Changing a nanobody against the outer-membrane lipoprotein carrier protein

The target is an outer-membrane lipoprotein carrier protein from a Deltaproteobacteria bacterium.

Target sequence: MIGKICVSLIYLLISQKADLVSDLQNRYDRIKDFKAEFIQSYYSANGTLLMESKGKLYYKKSGMFKWEYETPKAKEFVIKGNKLFVYLKDDGIVYVDEDFKSSQLKLVMLFLYGVGSIEREFNVDKVDEEEEFARILLTPREATTQIAQMIMHIRKNEKNVEKLEIIDNLNNRNVFRFKNITFDTGLKESFFNFRIPEGVEVSPIPKDLFK
Starting nanobody, the first working design: QVQLQESGGGLVQAGGSLRLSCAASGNISSIDSMGWYRQAPGKERELVASIYTSGNTYYADSVKGRFTISRDNAKNTVYLQMNSLKPEDTAVYYCAAIQLKWDYDLDPYVVLNVYWGQGTQVTVSS

Co-folded model of the target and the binder:
């Protein structure tokens, strides 16, 4: 009896972890498009809020992304096919990568799950469940210079990611709060077409962005 | 490197005013925003106000309507005008400059470099 109870308890905990992550993956694998409003708060390792930004995120299935920052500075990131455009609206410049691979944007992939699998990219270290909420603790399977850990905060009834915490190797935190999340809104592919505005400077992505 | 020099702190009675200054020097062409932070004894450092190169500003709720951040681009100096001061405003005030870098391995978001001043004491007596 005791041995069966202990094994069943361990199996239940493992099964619960897999069930929630699998449910999230299945939900997001079925969406055609997605949009949300976000608030991004960046904290130093000692917990000091350094910067807060607001904007909108758009996704359409098969790797189309638009990430618009509205405050405090207007900027826009557009990914479609093998191209990335970074438009710094307040500076009047567009950076372009014409041989871009979507796998280079780990965070965007995880927000949307439509490009990759949570379990393929991350180890699921822990799932903490409460009545209305769950936390999923993730570490990258492959080391990156920027991500040491991720924490997904799930509203269980709706199975929506409402908060995402990205902790870097220096213990700084990049925290996204999503609201007004909508799925299958009918976003057209042409919404993700980027037209370079007249009169803006155009440049390749500076190589020192990665240093 | 960016160097920050704060001035303007001191002792003031409740209801009074102070104006803090922060002059930036060094490699300042890449600074995205400058701001003021404060740390009272036994408390965590908190953001008070920020001003961005766009001209947009941010204020903590506790200081909205009483504090004003402004910038003199010719002098590379940011000011914090503090009016209607309360004893709760007593803290060491730090100037910070935030430099943004792109890192699209992490996301289309930038990585932040933060430069701190040494701080200036503001004491508000009742």
């Amino acid at each position: 009896m005791i041995g069966k109870i202990c094994v069943s308890l361990i199996y239940l905990l493992i099964s619960q972890k897999a069930d929630l992550v699998s449910d999230l993956q299945n939900r997001y694998d079925r969406i055609k498009d997605f949009k949300a409003e976000f608030i991004q708060s960046y904290y130093s390792a000692n917990g000091t809020l350094l910067m807060e930004s607001k904007g909108k995120l758009y996704y359409k299935k098969s790797g189309m992304f638009k990430w618009e920052y509205e405050t405090p500075k207007a900027k826009e990131f557009v990914i479609k096919g093998n191209k990335l455009f970074v438009y710094l609206k307040d500076d009047g410049i567009v950076y372009v990568d014409e041989d871009f691979k979507s796998s280079q944007l780990k965070l965007v992939m995880l927000f949307l799950y439509g490009v990759g699998s949570i379990e393929r990219e991350f180890n699921v270290d822990k799932v903490d469940e409460e009545e209305e909420f769950a936390r999923i603790l993730l570490t990258p399977r492959e080391a990156t210079t920027q991500i040491a850990q991720m924490i997904m905060h799930i509203r269980k009834n709706e199975k929506n990611v409402e908060k995402l915490e990205i902790i870097d190797n220096l213990n700084n935190r990049n925290v996204f709060r999503f609201k007004n999340i909508t799925f299958d809104t009918g976003l057209k592919e042409s919404f993700f077409n980027f037209r370079i505005p007249e009169g803006v400077e155009v440049s390749p992505i500076p190589k020192d962005l990665f240093k | 490197q960016v160097q920050l020099q704060e001035s303007g702190g001191g002792l003031v009675q409740a209801g009074g005013s102070l104006r803090l200054s922060c002059a930036a020097s060094g490699n300042i062409s890449s600074i995205d925003s400058m701001g003021w932070y404060r740390q009272a004894p036994g408390k965590e450092r908190e953001l008070v106000a920020s001003i961005y190169t766009s001209g947009n500003t941010y204020y903590a709720d506790s200081v909205k309507g009483r504090f004003t951040i402004s910038r003199d681009n010719a002098k590379n100096t940011v000011y914090l005008q503090m009016n209607s001061l309360k004893p709760e405003d007593t803290a060491v005030y730090y100037c910070a400059a935030i430099q943004l870098k792109w890192d699209y391995d992490l996301d289309p978001y930038v990585v932040l470099n933060v430069y701190w001043g040494q701080g200036t004491q503001v004491t508000v007596s009742s």

Every structure and every outcome below is computed; nothing here has been measured in an experiment. Residues are numbered straight along each chain as shown, not by an antibody scheme.

1. What happens when Thr53Ser in CDR2 is paired with Lys101Glu in CDR3? Thr53 hydrogen-bonds to the target's Lys73, while Lys101 only grazes the target's Lys211.
Result: predicted binding is weaker, and the working design stays as it was. The model gives no reliable placement for Ser53 or Glu101. The contacts don't explain the drop: serine keeps a hydroxyl, and a glutamate near a lysine might even have helped.

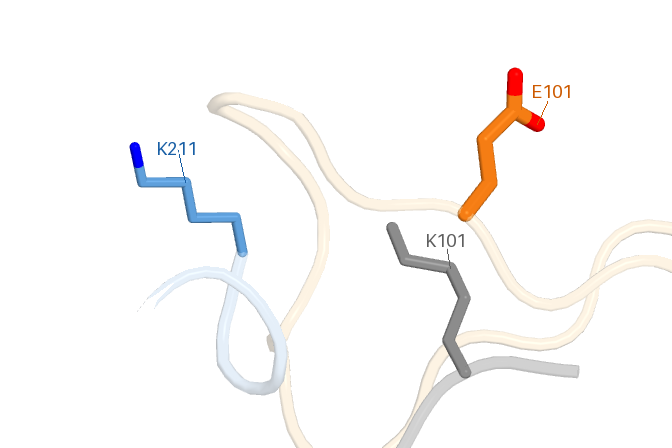
Close-up of Lys101Glu near the target's Lys211, with the old side chain in gray, the new one in orange and the target in blue, the variant laid onto the earlier design's pose. Here and below, any dashes link polar atoms that lie close in one sampled model; the discussion ignores those that don't recur across predictions.

2. Can CDR3 take Tyr104Ala together with Asp107Arg? Tyr104 hydrogen-bonds to the target's Asp97 and packs against its Gln104 and Ile205. Asp107 lies against the target's Leu107 and Val108.
Result: the modelled interaction gets much weaker, so neither substitution is kept. No dependable contacts are predicted for the new residues. Alanine has neither the ring nor the hydroxyl of tyrosine, which probably contributes, but the pair doesn't show how much each change costs.

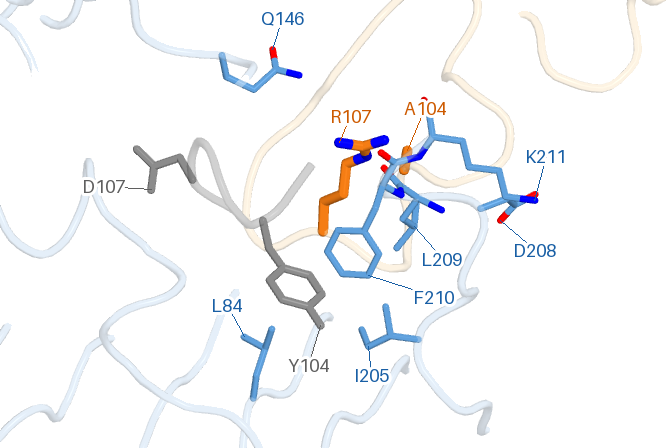
Close-up of Tyr104Ala and Asp107Arg, laid onto the earlier design's pose, with the target's Leu84, Gln146, Ile205, Asp208, Leu209, Phe210 and Lys211.

3. Does a polar side chain suit CDR3 position 111, as in Val111Asn? Val111 has no steady contact with the target in the working design.
Result: predicted affinity is lower, and Val111 stays. Asn111 has no trustworthy placement either, so the contacts leave this result unexplained.

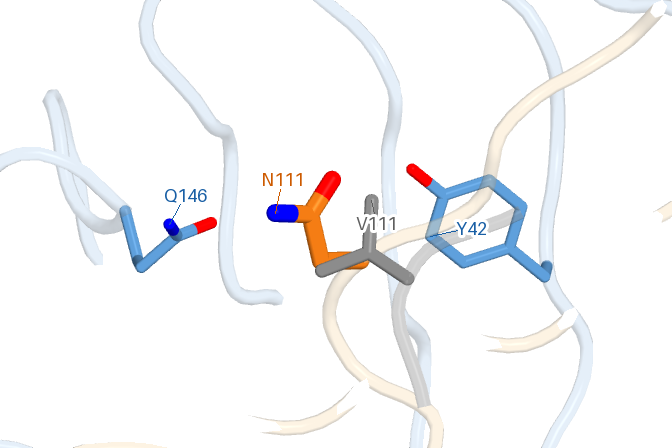
Close-up of Val111Asn with the target's Tyr42 and Gln146.

4. What if two side chains become more hydrophobic or larger, through Asn56Leu in CDR2 and Leu100Phe in CDR3? Asn56 hydrogen-bonds to the backbone of the target's Pro72 and packs on that residue; Leu100 packs on the target's Met51.
Result: predicted binding is far weaker, and both originals remain. The model doesn't place Leu56 or Phe100 with confidence. Leucine's side chain cannot hydrogen-bond, so the lost link to Pro72 is a plausible cause, though Leu100Phe may share the blame.

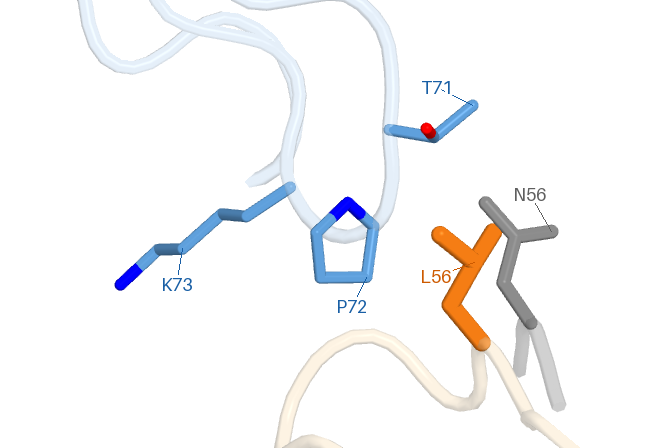
Close-up of Asn56Leu with the target's Thr71, Pro72 and Lys73.

5. How does CDR2 respond to Ser54Pro plus Asn56Ser? Both original side chains hydrogen-bond to the backbone of the target's Pro72, and Asn56 also packs on it.
Result: the modelled interaction is weaker, and the working design is unchanged. Neither new residue has a clear predicted contact. Proline's side chain has no hydroxyl to replace serine's, which may account for part of the loss.

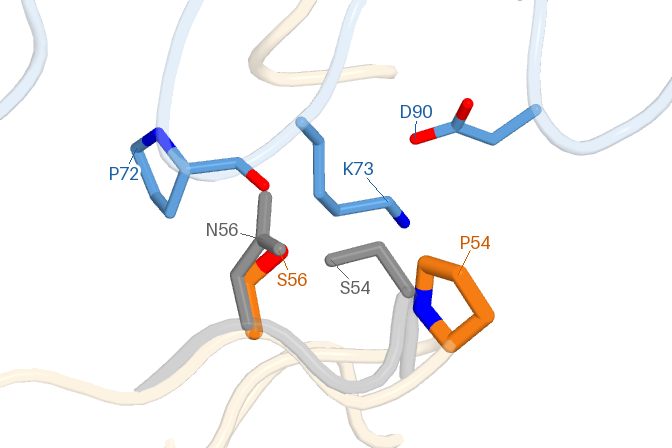
Close-up of Ser54Pro and Asn56Ser, laid onto the earlier design's pose, with the target's Pro72, Lys73 and Asp90.

6. Is one extra methylene group useful at CDR3 position 110, as in Val110Ile? Val110 makes no steady contact with the target here.
Result: predicted affinity drops, and Val110 is retained. Ile110 cannot be placed reliably, and nothing in the contacts accounts for the change.

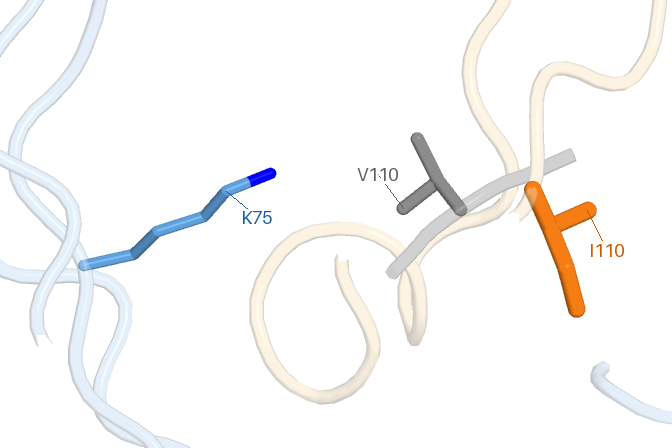
Close-up of Val110Ile, laid onto the earlier design's pose, with the target's Lys75.

7. Can Tyr104 lose only its hydroxyl while position 110 becomes proline, in Tyr104Phe plus Val110Pro? Tyr104 still hydrogen-bonds to the target's Asp97 and packs on Gln104 and Ile205; Val110 has no steady contact.
Result: predicted binding is much weaker, and neither substitution is carried forward. The new residues have no settled contacts. Phenylalanine cannot make tyrosine's side-chain hydrogen bond, a likely part of the cost, but proline's share is unknown.

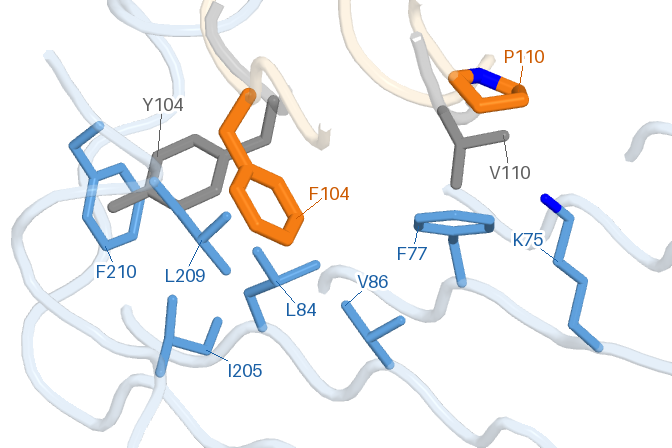
Close-up of Tyr104Phe and Val110Pro with the target's Lys75, Phe77, Leu84, Val86, Ile205, Leu209 and Phe210.

8. What does a negative charge do in CDR3 when Leu100Glu is combined with Val110Ile? Leu100 packs on the target's Met51, and Val110 still lacks a steady contact.
Result: the modelled interaction gets far stronger, and the design with Glu100 and Ile110 becomes the working design. Glu100 keeps the packing on Met51 and adds a salt bridge with the target's Lys75. Ile110 packs on Tyr69 and Lys75, and its backbone hydrogen-bonds to Gln40, Tyr69 and Asn174. Since Val110Ile alone did worse in variant 6, the opposite charges of Glu100 and Lys75 probably matter, perhaps with help from Ile110.

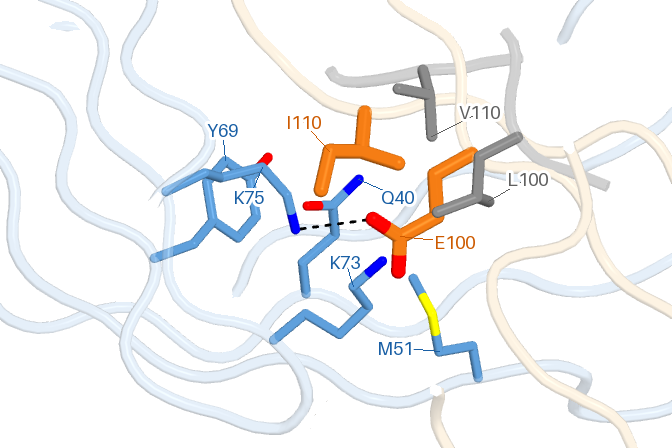
Close-up of Leu100Glu and Val110Ile with the target's Gln40, Met51, Tyr69, Lys73 and Lys75.

9. Does position 110 accept a positive charge, in Ile110Lys with Asp105Ala? Ile110 has the packing and backbone hydrogen bonds just described, while Asp105 only brushes the target's Gln104.
Result: predicted affinity is lower, so Asp105 and Ile110 stay. Lys110 packs on the target's Met51 but sits close to its Lys75, and Ala105 makes only slight contact with Leu105. Repulsion between the two lysines is a reasonable explanation, although the paired change leaves room for doubt.

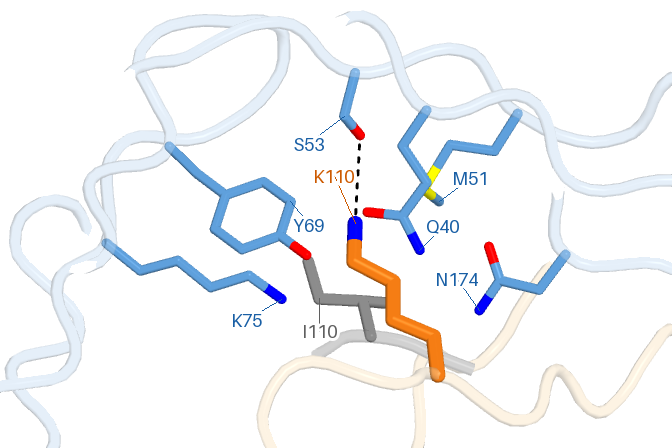
Close-up of Ile110Lys with the target's Gln40, Met51, Ser53, Tyr69, Lys75 and Asn174.

10. Should CDR3 position 107 be charged or greasy? Asp107Met tests this alone. Asp107 packs on the target's Val108 and hydrogen-bonds to that residue's backbone.
Result: predicted binding is stronger, and Met107 joins the working design. It packs on the target's Phe77, Leu84, Phe100, Leu105 and Phe210. A flexible, nonpolar side chain likely suits these hydrophobic neighbors better than a charged one.

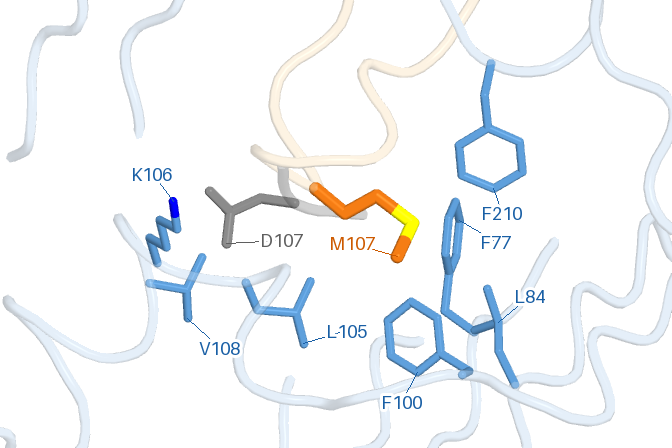
Close-up of Asp107Met with the target's Phe77, Leu84, Phe100, Leu105, Lys106, Val108 and Phe210.

11. What follows from Asp103Leu together with Ile110Val, both in CDR3? Asp103 hydrogen-bonds to the target's Gln146. Ile110 now packs on Tyr42, and its backbone hydrogen-bonds to Asn174.
Result: the modelled interaction strengthens again, and both substitutions are carried forward, returning position 110 to its starting residue. Leu103 packs on the target's Gln146 and Leu209; Val110 packs on Met51 and keeps the backbone hydrogen bond to Asn174. New nonpolar contact between Leu103 and Leu209 may be the main gain, but the two changes were not separated.

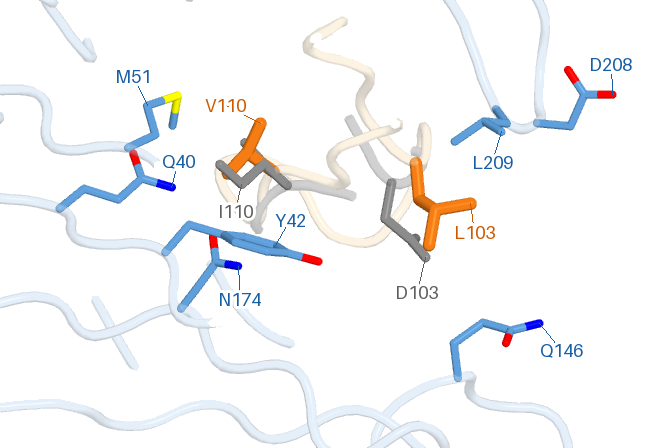
Close-up of Asp103Leu and Ile110Val with the target's Gln40, Tyr42, Met51, Gln146, Asn174, Asp208 and Leu209.

12. Can CDR2 carry an acid while CDR3 loses a side chain, in Thr53Asp plus Leu112Gly? Thr53 hydrogen-bonds to the target's Lys73; Leu112 packs on Tyr42, Leu50 and Met51.
Result: predicted binding falls sharply, and the working design keeps Thr53 and Leu112. Asp53 forms a salt bridge with Lys73 but lies near the target's Asp91, a like charge. Gly112 scarcely reaches Tyr42. Losing leucine's hydrophobic side chain is a likely contributor, with the acid's effect unresolved.

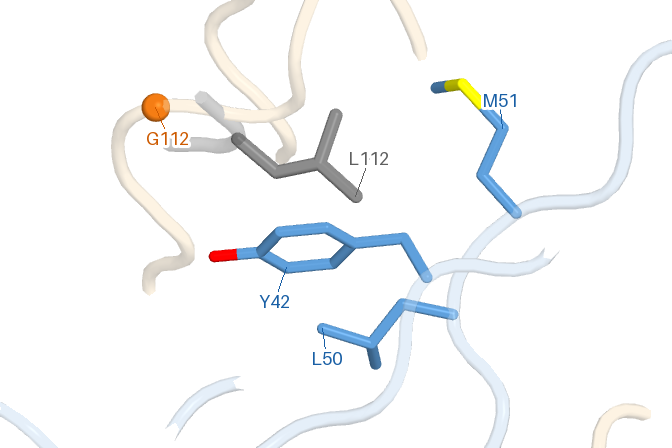
Close-up of Leu112Gly with the target's Tyr42, Leu50 and Met51.

13. How much does the Tyr104 hydroxyl matter on its own? Tyr104Phe is the only change. In the working design Tyr104 hydrogen-bonds to the target's Asp97, packs on Asp97, Phe100, Ile205, Lys207 and Asp208, and shares a backbone-to-backbone hydrogen bond with Asp208.
Result: predicted affinity is lower, and tyrosine stays. Phe104 packs instead on the target's Phe77 and Leu84. The absent hydroxyl, and with it the hydrogen bond to Asp97, probably explains some of the loss.

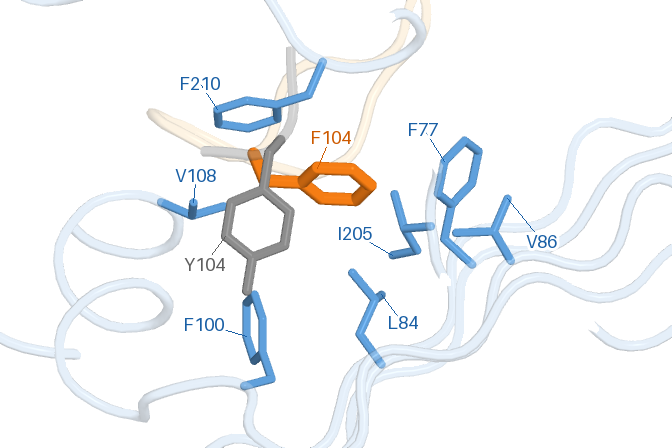
Close-up of Tyr104Phe with the target's Phe77, Leu84, Val86, Phe100, Val108, Ile205 and Phe210.

14. Do close chemical relatives behave alike in CDR3, with Lys101Arg and Leu112Ile? Lys101 packs on the target's Leu209, and Leu112 on Tyr42, Leu50 and Met51.
Result: predicted binding is essentially unchanged, and the working design is kept as it is. Arg101 and Ile112 make the same contacts as the residues they replace. Similar charge at one position and similar hydrophobic bulk at the other plausibly explain the tie.

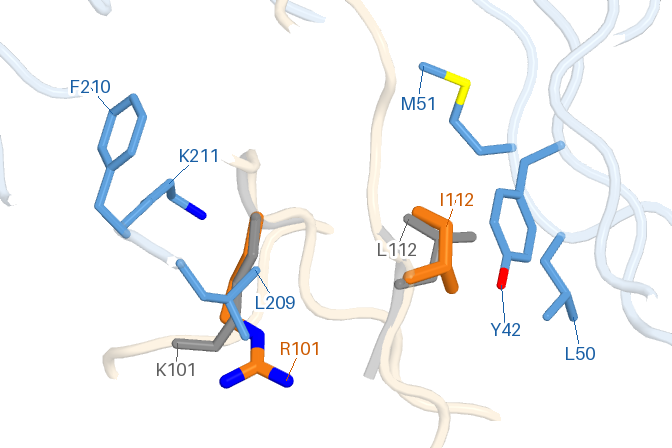
Close-up of Lys101Arg and Leu112Ile with the target's Tyr42, Leu50, Met51, Leu209, Phe210 and Lys211.

15. Is an aromatic ring needed at CDR2 position 52, or will Tyr52Leu do? Tyr52 packs on the target's Pro72 and Lys73.
Result: the modelled interaction becomes far weaker, so Tyr52 remains. Leu52 still packs on Pro72 but not on Lys73, and the neighboring Thr53 and Ser54 lose their hydrogen bonds to Lys73 and to the Pro72 backbone. The smaller, non-aromatic side chain probably covers this patch less well.

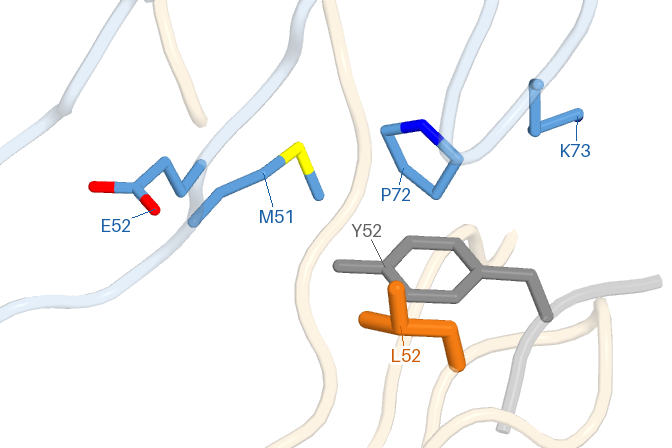
Close-up of Tyr52Leu with the target's Met51, Glu52, Pro72 and Lys73.

16. What do Ser54Asp in CDR2 and Val114Ile in CDR3 do together? Ser54 hydrogen-bonds to the backbone of the target's Pro72 and packs on Lys73; Val114 barely meets Leu50.
Result: predicted affinity is much lower, and both originals stay. Ile114 gains packing on Leu50, but Asp54 loses serine's contacts and sits near the target's Asp90. Repulsion between these two acids is a likely cause.

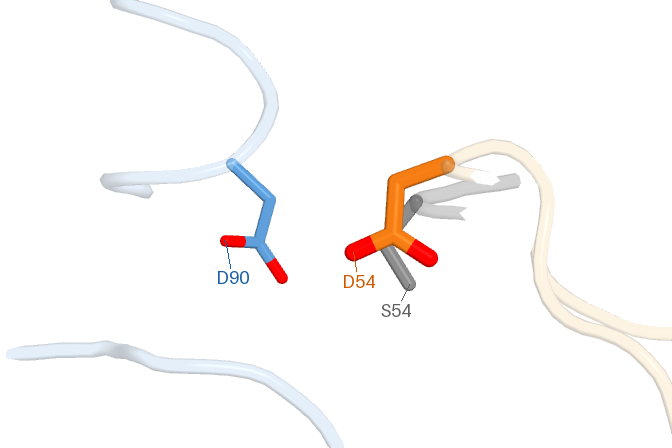
Close-up of Ser54Asp with the target's Asp90, the old binder laid onto the new pose.

17. What happens when Tyr104Phe is joined by Pro108Leu? Tyr104 has the contacts listed for variant 13. Pro108 packs on the target's Trp67, Phe77, Phe111 and Phe176, and its backbone hydrogen-bonds to Gln40.
Result: predicted binding is far weaker, and neither substitution is adopted. The nanobody shifts on the target. Phe104 packs on Phe77, Leu84, Val86, Ile205 and Phe210, while Leu108 touches only Ile166 and Phe176. Tyr104Phe alone cost less, so the bulkier Leu108 may add to the damage.

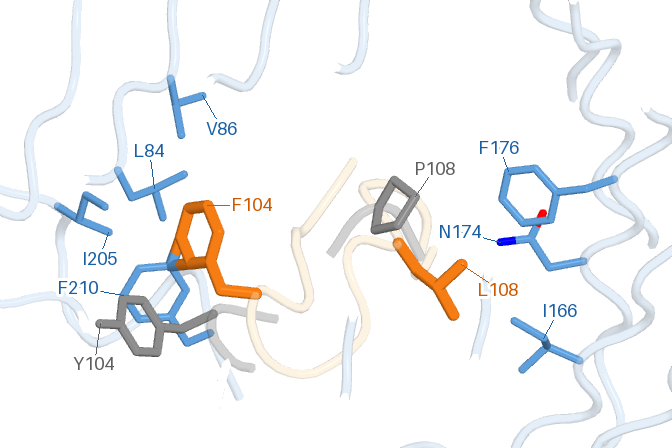
Close-up of Tyr104Phe and Pro108Leu with the target's Leu84, Val86, Ile166, Asn174, Phe176, Ile205 and Phe210.

18. Can position 108 hold a charge, in Pro108Glu with Asn56Ser? Pro108 sits among the aromatic residues named above; Asn56 packs on the target's Pro72 and hydrogen-bonds to its backbone.
Result: the modelled interaction is much weaker, and the working design stands. Ser56 keeps both kinds of contact with Pro72. Glu108 hydrogen-bonds to the target's Asn174 but loses the aromatic packing. A charged side chain is probably a poor match for that hydrophobic setting.

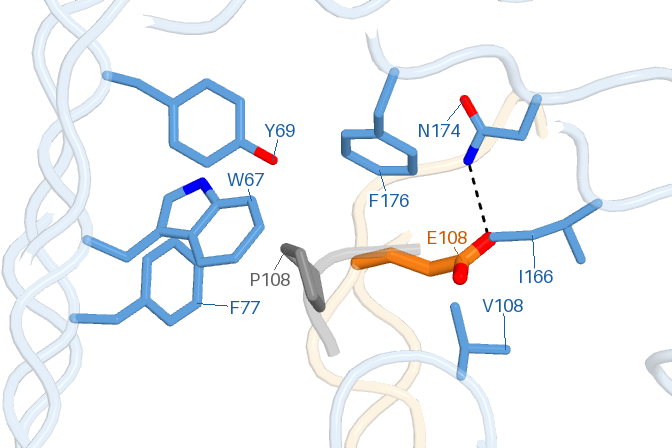
Close-up of Pro108Glu with the target's Trp67, Tyr69, Phe77, Val108, Ile166, Asn174 and Phe176.

The best design overall is the one from variant 11. It differs from the start by Leu100Glu, Asp103Leu and Asp107Met, and its predicted binding is far stronger than the starting nanobody's.

Final sequence: QVQLQESGGGLVQAGGSLRLSCAASGNISSIDSMGWYRQAPGKERELVASIYTSGNTYYADSVKGRFTISRDNAKNTVYLQMNSLKPEDTAVYYCAAIQEKWLYDLMPYVVLNVYWGQGTQVTVSS

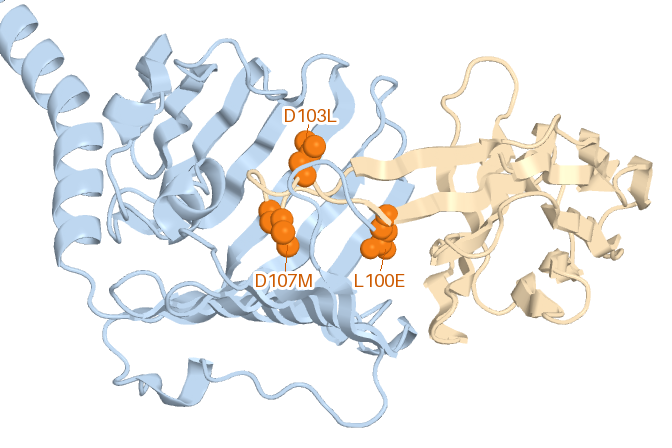
The whole final complex, with the target in pale blue, the nanobody in pale orange and the side chains that differ from the start as orange spheres.

What this target wants from a binder

The predictions favor a CDR3 that is mostly hydrophobic, with a few well-placed polar groups. Position 107 wants a nonpolar side chain such as methionine among the target's Phe77, Leu84, Val86 and Phe210. Position 108 favors proline; leucine and glutamate both accompanied large losses, though always with a second change. Position 112 wants leucine or isoleucine against Tyr42, Leu50 and Met51. Leucine at 103 looks favorable beside Leu209, but it was tested only together with Ile110Val.

Among the polar positions, Tyr104 should keep its hydroxyl for Asp97, and Glu100 suits Lys75. At 101, lysine and arginine appear interchangeable. Position 110 accepts valine, while isoleucine's value seems to depend on its surroundings.

In CDR2, the predictions favor tyrosine at 52 and small polar residues at 53 and 54, facing Pro72 and Lys73. Asn56 is worth keeping, although serine can make the same contacts. What to avoid is a lysine at 110 near Lys75, acids at 53 or 54 near Asp90 and Asp91, and charge at 108. Those warnings come from paired changes, so they are cautions rather than firm rules.